The antibody Fv covered a mixed surface on a putative redoxin from Actinomycetes: a helical face with exposed hydrophobic side chains, and beside it a strand and loop bearing aromatic and charged residues.

Target sequence: MDSTQTPTVTLITKPGCHLCTLARDVVVRVTGELGVGFEEQSLPDIADPDPMWWEQIPVTLIDGETHDYWRVSERRLRSELSQRMGTARSA

Starting design: VH: EVQLVESGGGLVQPGGSLKLSCAASGFTLSIRNVHWVRQASGKGLEWVGRITIELDRYATAYAASMRGRLTISRDDSKNTAFLQMNSLKSDDTAMYYCVITKSDNSPQWGQGTLVTVSS VL: DIVMTQSPLSLSVTPGEPASISCRSSQSYSETTSDNYLEWYLQKPGQSPQPLIYLISYRYSGVPDRFSGSGSGTDFTLKIIRVEAEDAGTYYCMQSDEDTNTFGQGTRLEIK

In silico complex, binder last:
């Protein structure tokens, strides 16, 4: 399976979370512009989640690794995704 | 019940150094950014700087007026953050607070520790 | 330097009457994020500041609904619909971005 073409961003949210709405807007915009996979998971529906996530929502993961918490910086997200896409292209 | 307790304040001479501590109890500090805010007597609040968590590689940021004289650090094994102040001046006299975000994303302030810079 | 300017610096209000406090940023502080990270705090005499509003307009848990925030760009407002005696103190706006935070100079609210 070729997993090096583009990364996937996962946003962990919960119902009623105002910060999650802001984070979603950033992630949807950046991933759409870069052609990167995006998925959202609701923390109450996740089996055996990291217990610290309840205090860090919203959590942004890139390929399963935590990238950001509480807020998401558009600048940092673009930089990290571009770096990973640049590395994948040169391989 | 989240508690933040600052300590290490006191009287110091101009040009001196002081290290403040911010000890957390009742919760785990290692998953929270720590900010320092100060307030001179009868004056407004002034953000001093912050340190992030291990995930963000403990990145620091400082108010422009404070850069070069301050170092914010943390020891997560002791559930404590620190503010090292050097080359202190009389206008650094203030109450110093540490501030974190609680689990409901609201800020939690400590009670403050007083720093007096006087000859 | 980014400056947050509050007006008025002081106001005196009769209980039950409205109050309005303005906060202006010298330039847009947020990057391309859709909303500014703008907060309001109340500091009562002898106390640490307490949170009121986050993300321009959302009340923190436990904050009475007589408090409301609004604004966009560089101009923000905190309103108290009917001021109560317990609202006395100094109000601060604070804008934050990824790197730095900046407080306004404060607005002292007195109750007549």
């Amino acid at each position: 399976m070729d997993s090096t073409q583009t990364p996937t961003v996962t946003l962990i949210t919960k119902p009623g979370c105002h910060l999650c709405t802001l984070a979603r807007d950033v992630v949807v915009r950046v991933t759409g512009e870069l052609g990167v996979g995006f998925e959202e998971q609701s923390l109450p529906d996740i089996a055996d989640p990291d217990p610290m996530w309840w205090e860090q929502i919203p959590v942004t993961l890139i390929d399963g690794e935590t990238h950001d918490y509480w807020r998401v910086s558009e600048r940092r997200l673009r930089s990290e995704l571009s770096q990973r896409m640049g590395t994948a292209r040169s391989a | 019940e989240v508690q933040l307790v600052e300590s290490g304040g006191g009287l110091v001479q101009p040009g001196g150094s002081l290290k403040l501590s911010c000890a957390a109890s009742g919760f785990t500090l290692s998953i929270r950014n720590v900010h320092w805010v100060r307030q001179a007597s009868g004056k407004g609040l002034e953000w001093v700087g912050r340190i992030t968590i291990e995930l963000d590689r403990y990145a620091t940021a400082y108010a422009a007026s404070m850069r070069g004289r301050l170092t914010i650090s943390r020891d997560d094994s002791k559930n404590t953050a620190f503010l090292q102040m050097n080359s202190l001046k009389s206008d650094d006299t203030a109450m110093y607070y540490c501030v974190i975000t609680k689990s409901d994303n609201s800020p939690q302030w400590g009670q403050g520790t007083l720093v007096t810079v006087s000859s | 330097d980014i400056v947050m300017t509050q007006s008025p610096l002081s106001l005196s209000v009769t209980p039950g009457e409205p109050a309005s406090i303005s906060c202006r940023s010298s330039q847009s502080y947020s990057e391309t994020t859709s909303d500014n990270y703008l907060e309001w705090y109340l500091q009562k005499p002898g106390q640490s500041p307490q949170p009121l509003i986050y993300l321009i307009s959302y009340r923190y848990s436990g904050v009475p609904d007589r408090f409301s925030g609004s604004g966009s760009g560089t101009d923000f407002t905190l309103k108290i619909i009917r001021v109560e005696a317990e609202d006395a103190g100094t109000y601060y706006c604070m804008q934050s971005d990824e790197d730095t935070n900046t407080f306004g100079q404060g607005t002292r609210l007195e109750i007549k």

All structures and outcomes here were computed rather than measured, so every statement about binding is a prediction. Residues are numbered sequentially along each chain, not by an antibody convention, and those without a heavy-chain or light-chain label belong to the target.

At the start, the light chain lay against H18, L19 and L22 and reached R71, S73 and R75. The heavy chain covered E55, Y69, W70 and R76. Each mutant was made from the working design, the best found up to that point, and compared with it.

There was reason to expect that heavy-chain T101L with light-chain S34K/Y37Q made binding much weaker. Heavy-chain T101 had rested against W70 and light-chain Y37 against L22 and R71, while light-chain S34 had no steady partner. The mutant could not be placed reliably on the target, and the loss could not be assigned to any one substitution.

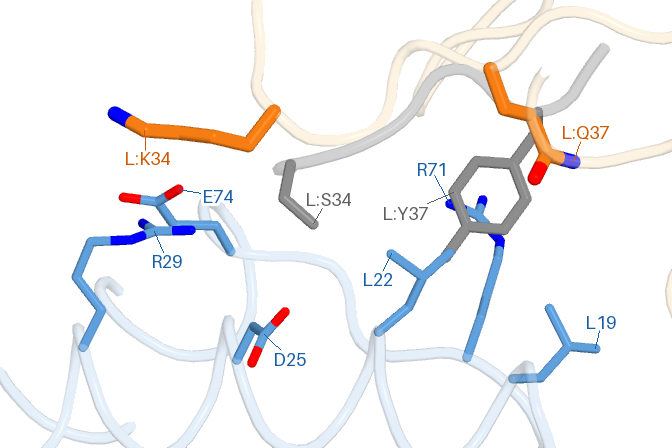
Light-chain Y37Q and S34K near target L19, L22, D25, R29, R71 and E74, with old side chains gray, new ones orange and target residues blue. Dashes in these pictures mark polar contacts in a single prediction; the discussion ignores those that don't recur across predictions.

Judged against the working design, light-chain Y37Q alone had a far looser predicted hold. The CDR-L1 tyrosine had lain against both L22 and R71, and with glutamine no dependable pose emerged. An aromatic ring can cover a leucine and an arginine together, which a flexible amide probably could not. This substitution may have been enough to explain the previous result.

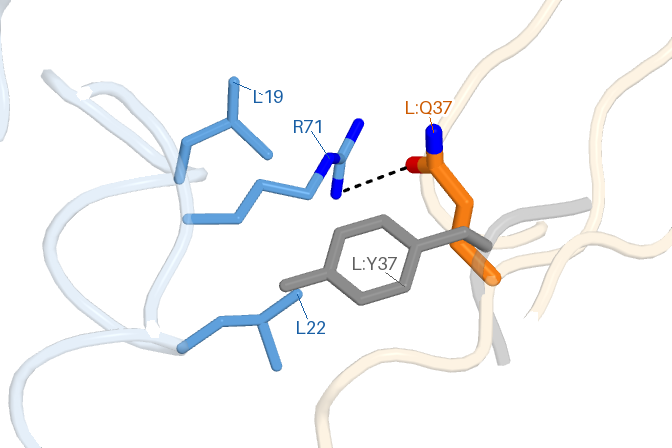
Light-chain Y37Q beside target L19, L22 and R71.

Engineered into the working design, heavy-chain S103E with light-chain S34A loosened predicted binding. The CDR-H3 serine had sat against E55, whereas the CDR-L1 serine had no regular contact. The mutant's pose was too uncertain to show which change mattered, and the starting design stayed in place.

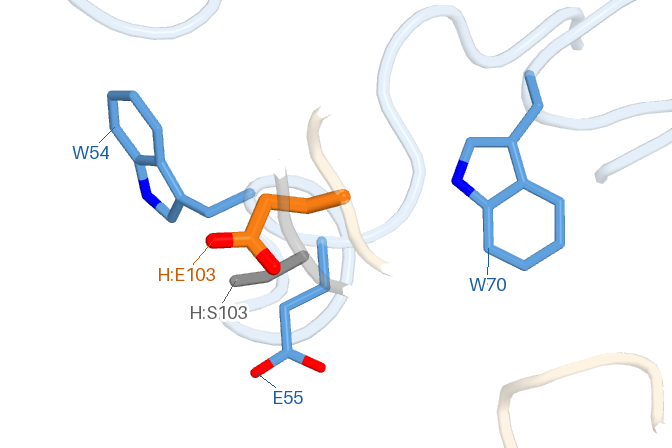
Heavy-chain S103E near target W54, E55 and W70.

The light-chain D97S/E98L mutant was expected to bind less tightly than the working design. In CDR-L3, D97 had only grazed R71, but E98 had hydrogen-bonded to S73 and formed a salt bridge with R75. Leucine can do neither, which was the likelier cause, although both acids went at once and the resulting pose was unreliable.

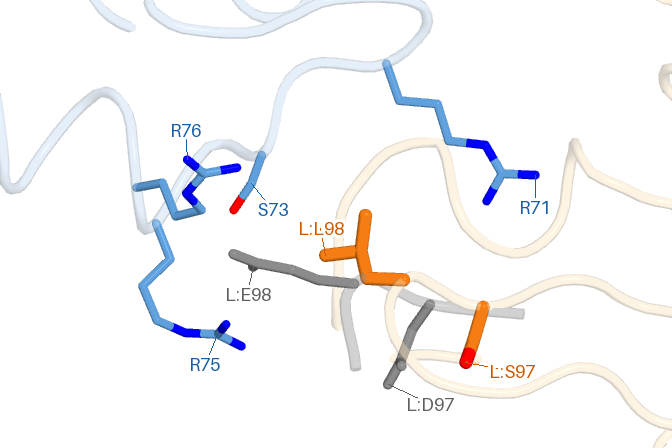
Light-chain D97S/E98L near target R71, S73, R75 and R76.

The modelling gave reason to expect stronger binding from heavy-chain D56H with light-chain E31D. The CDR-H2 aspartate had paired with R76 and hydrogen-bonded to Y69, but it also sat close to the like charge of D68. Histidine instead hydrogen-bonded to D68 and leaned against R76, plausibly relieving that repulsion.

Light-chain D31 lay near E74, an unpromising pairing of acids, though its own effect was not isolated. Elsewhere, light-chain S34 gained a hydrogen bond to R71 and heavy-chain I31 reached Q56, while heavy-chain N33 lost its hydrogen bond to Y69. This mutant became the working design.

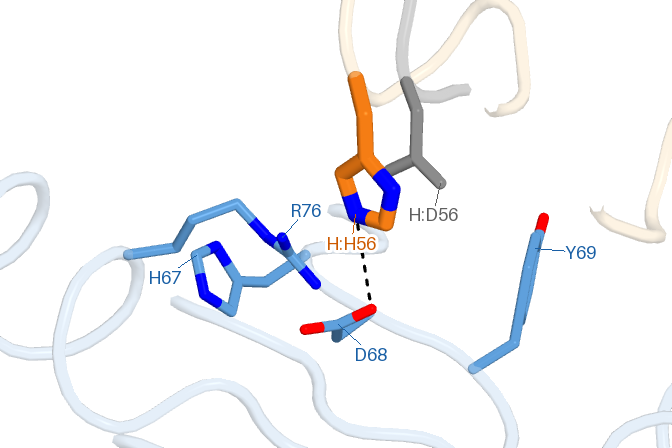
Heavy-chain D56H among target H67, D68, Y69 and R76.

Against that design, heavy-chain T52E/S103E with light-chain N36Q had a firmer computed hold, and all three were carried forward. Heavy-chain position 52, previously without a steady partner, now formed a salt bridge with R76, giving that arginine an acidic partner again. Heavy-chain E103 stayed against E55 and light-chain Q36 against L22, while light-chain T32 engaged R29 and light-chain Y37 extended to L19.

The salt bridge was an attractive explanation, but the credit belonged to the group. Heavy-chain S103E had now appeared in both a losing and a winning mutant, leaving its own value unsettled.

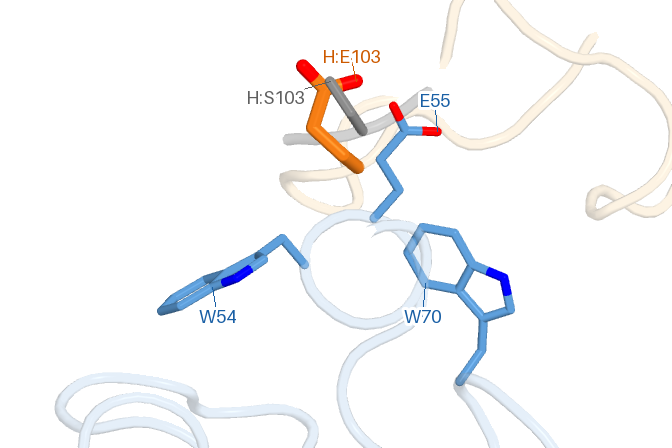
Heavy-chain S103E alongside target W54, E55 and W70.

Introducing heavy-chain N105G with light-chain T32S/Q36E loosened modelled binding. Glycine gave up the asparagine's faint contacts with L19, I57 and W70. Light-chain T32 had hydrogen-bonded to R29 and E74, whereas serine merely brushed R29. Light-chain E36 still met L22 but put a charge against a hydrophobic side chain. Any of these could have contributed.

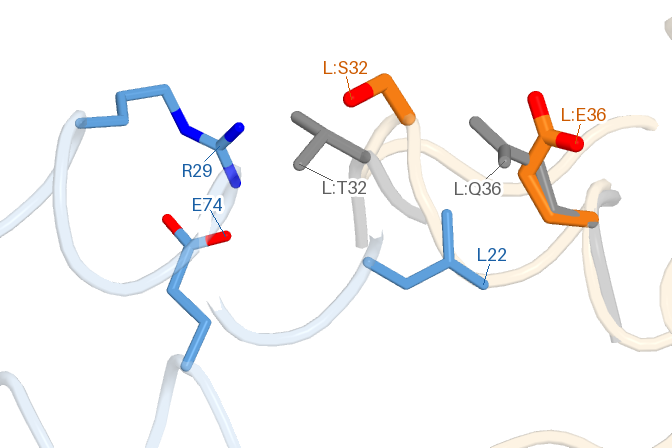
Light-chain T32S/Q36E near target L22, R29 and E74.

Heavy-chain T101D/K102L with light-chain D97S was expected to bind about as well as the working design, and was not kept. Heavy-chain position 101 eased away from W70, and position 102 lost its slight contact there. Light-chain T32 also stopped resting against R29. Light-chain S97 skimmed R71 as the aspartate had, and its tolerance here pointed further toward E98L as the cause of the earlier CDR-L3 loss.

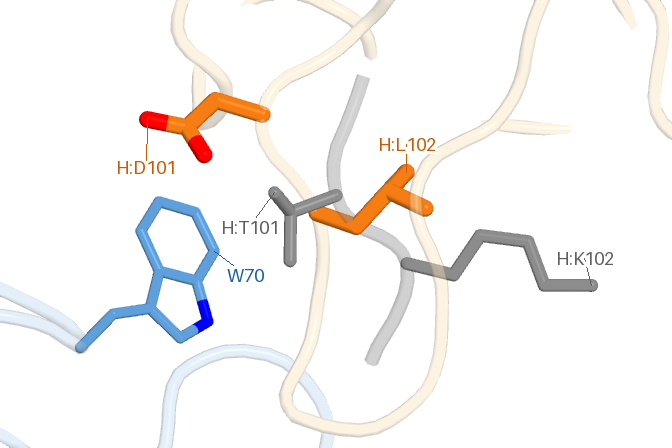
Heavy-chain T101D/K102L beside target W70.

There was reason to expect that heavy-chain I31S left binding neither stronger nor weaker. The CDR-H1 isoleucine had lain against M52 and Q56, while the serine made a backbone hydrogen bond with Y69. One interaction may have offset the other, so a bulky hydrophobe did not seem essential here. Isoleucine was retained.

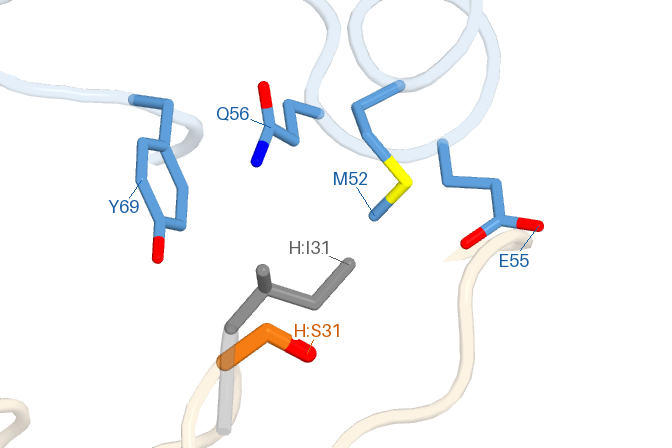
Heavy-chain I31S near target M52, E55, Q56 and Y69.

Relative to the working design, heavy-chain R32S had a firmer predicted hold, and it was adopted. The arginine had formed a salt bridge with E55, and serine made no lasting contact at all. However, heavy-chain I31 gained a backbone hydrogen bond with Y69, and light-chain E98 gained a hydrogen bond to the backbone of R75. Removing the long side chain may have let the Fv settle better, outweighing the lost charge pair.

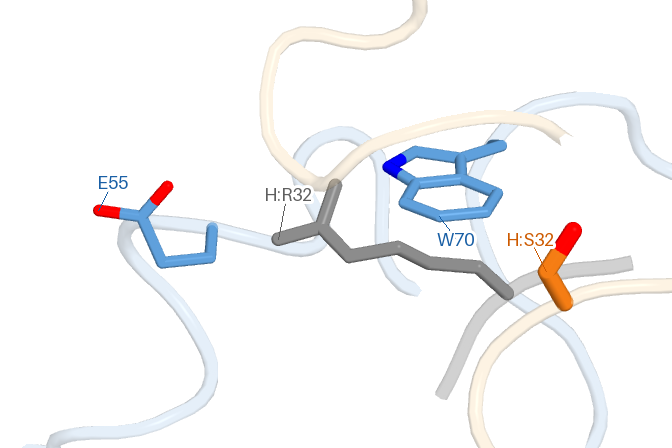
Heavy-chain R32S near target E55 and W70.

Placed in this new background, light-chain T33D loosened predicted binding. Threonine had nestled against V26, but aspartate only skirted L22 and V26. Its neighbors suffered too: light-chain T32 let go of R29, and light-chain S34 lost its hydrogen bond to R71. A carboxylate probably suited this hydrophobic patch poorly and unsettled the surrounding loop.

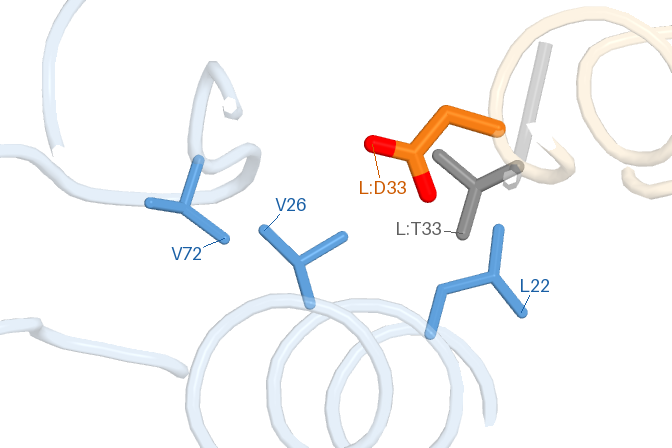
Light-chain T33D near target L22, V26 and V72.

The heavy-chain S30R mutant was expected to bind as well as the working design. Serine and arginine alike made only glancing contact with Y69. The added charge found no partner at this apparently peripheral position, and the serine stayed.

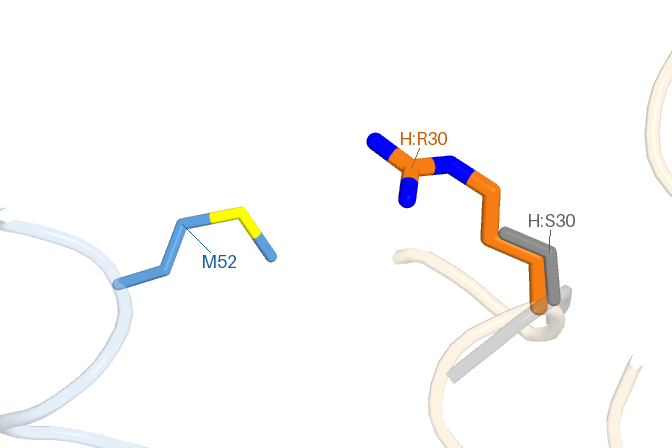
Heavy-chain S30R near target M52.

The calculations suggested that heavy-chain E52H with light-chain Y37H made binding much weaker. Heavy-chain H52 could not sustain the salt bridge to R76. Light-chain H37 kept contact with R71 and hydrogen-bonded to it, but no longer covered L19 or L22.

Heavy-chain H56 also lost its hydrogen bond to R76, and light-chain T32 parted from R29. New contacts from heavy-chain L55 to T66 and light-chain E98 to R76 did not compensate. The substitutions were not separated, but the result fitted a need for a large ring at light-chain position 37.

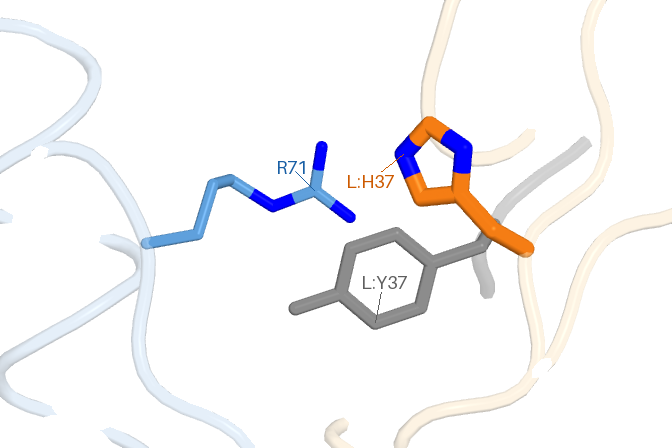
Light-chain Y37H beside target R71, with the old binder laid onto the new pose.

Compared with the working design, heavy-chain L55K with light-chain T32H/Y37Q had a far looser modelled hold. Heavy-chain L55 had rested on H67 and Y69, light-chain T32 had engaged R29 and E74, and light-chain Y37 had spanned L19, L22 and R71. No trustworthy pose remained. Since Y37Q had been so damaging alone, little could be inferred about the other two.

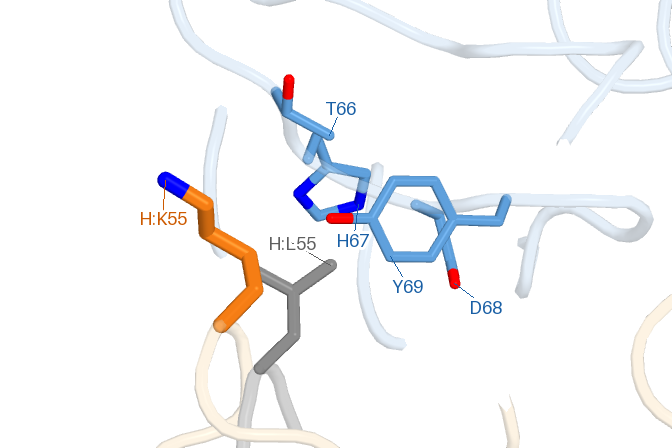
Heavy-chain L55K near target T66, H67, D68 and Y69.

Built into the working design, heavy-chain S30R/P107T preserved predicted binding, and was set aside. The arginine again only brushed Y69, and neither proline nor threonine held a contact from position 107. Light-chain E98 lost its hydrogen bond to the R75 backbone, at no evident cost.

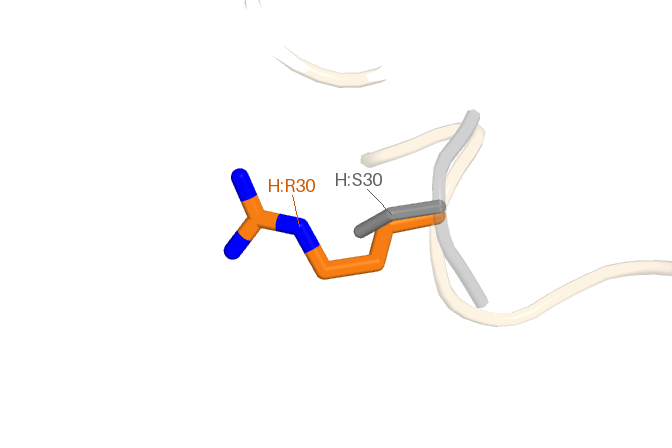
Heavy-chain S30R, with no target residue close enough to be drawn.

The light-chain T32S mutant was expected to match the working design in binding. Serine kept the hydrogen bond to R29 but lost threonine's close fit against it and the backbone hydrogen bond with E74. The hydroxyl seemed sufficient, which shifted suspicion in the earlier triple mutant toward heavy-chain N105G or light-chain Q36E, although the background had since changed. Threonine was kept.

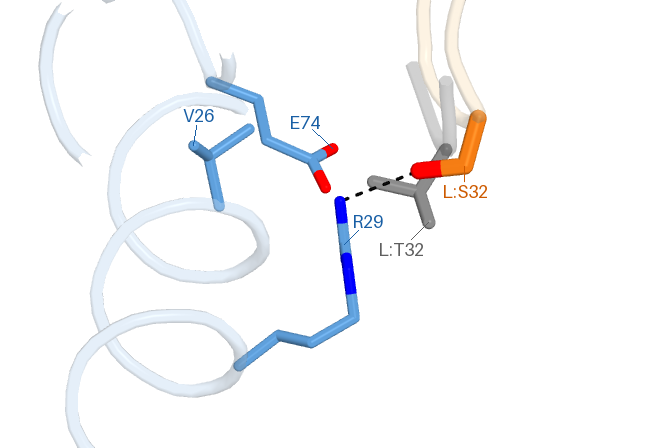
Light-chain T32S near target V26, R29 and E74.

The best design overall carried heavy-chain R32S/T52E/D56H/S103E and light-chain E31D/N36Q. It was predicted to bind far better than the starting design, with a confidently modelled interface.

Final design: VH: EVQLVESGGGLVQPGGSLKLSCAASGFTLSISNVHWVRQASGKGLEWVGRIEIELHRYATAYAASMRGRLTISRDDSKNTAFLQMNSLKSDDTAMYYCVITKEDNSPQWGQGTLVTVSS VL: DIVMTQSPLSLSVTPGEPASISCRSSQSYSDTTSDQYLEWYLQKPGQSPQPLIYLISYRYSGVPDRFSGSGSGTDFTLKIIRVEAEDAGTYYCMQSDEDTNTFGQGTRLEIK

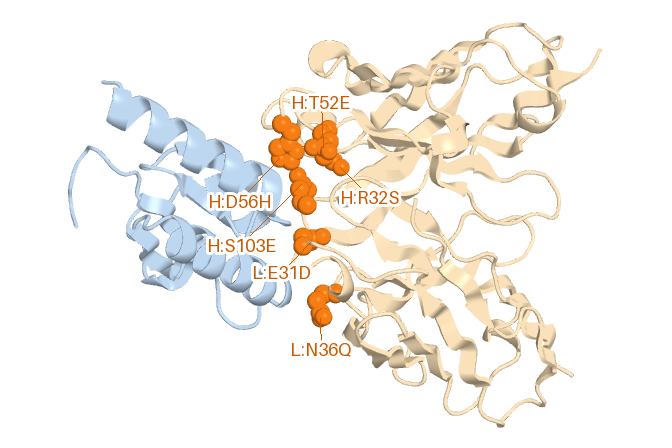
The whole final complex, with the target pale blue, the binder pale orange and the side chains that differ from the start as orange spheres.

For this target, the predictions most clearly favored tyrosine at light-chain position 37, spanning L19, L22 and R71. Around it they favored uncharged side chains on the helical face: light-chain T33 against V26 and a small hydroxyl at light-chain position 32 for R29. Light-chain Y54, L55 and Y58 covered H18, and heavy-chain I53 and L55 covered Y69, though none was tested alone.

At the charged end, the favored arrangement was an acid at light-chain position 98 for S73 and R75, an acid at heavy-chain position 52 for R76, and histidine at heavy-chain position 56 between D68 and R76. Each of these rested on combined substitutions. Serine was preferred to arginine at heavy-chain position 32, despite the lost salt bridge, while heavy-chain positions 30 and 31 tolerated the changes tried.

The predictions argued against replacing light-chain Y37 with a smaller polar residue, putting an acid against V26, or removing the acids that met R75 and R76. Light-chain D31 and heavy-chain E103 remained near like charges at E74 and E55, and neither was shown to help by itself.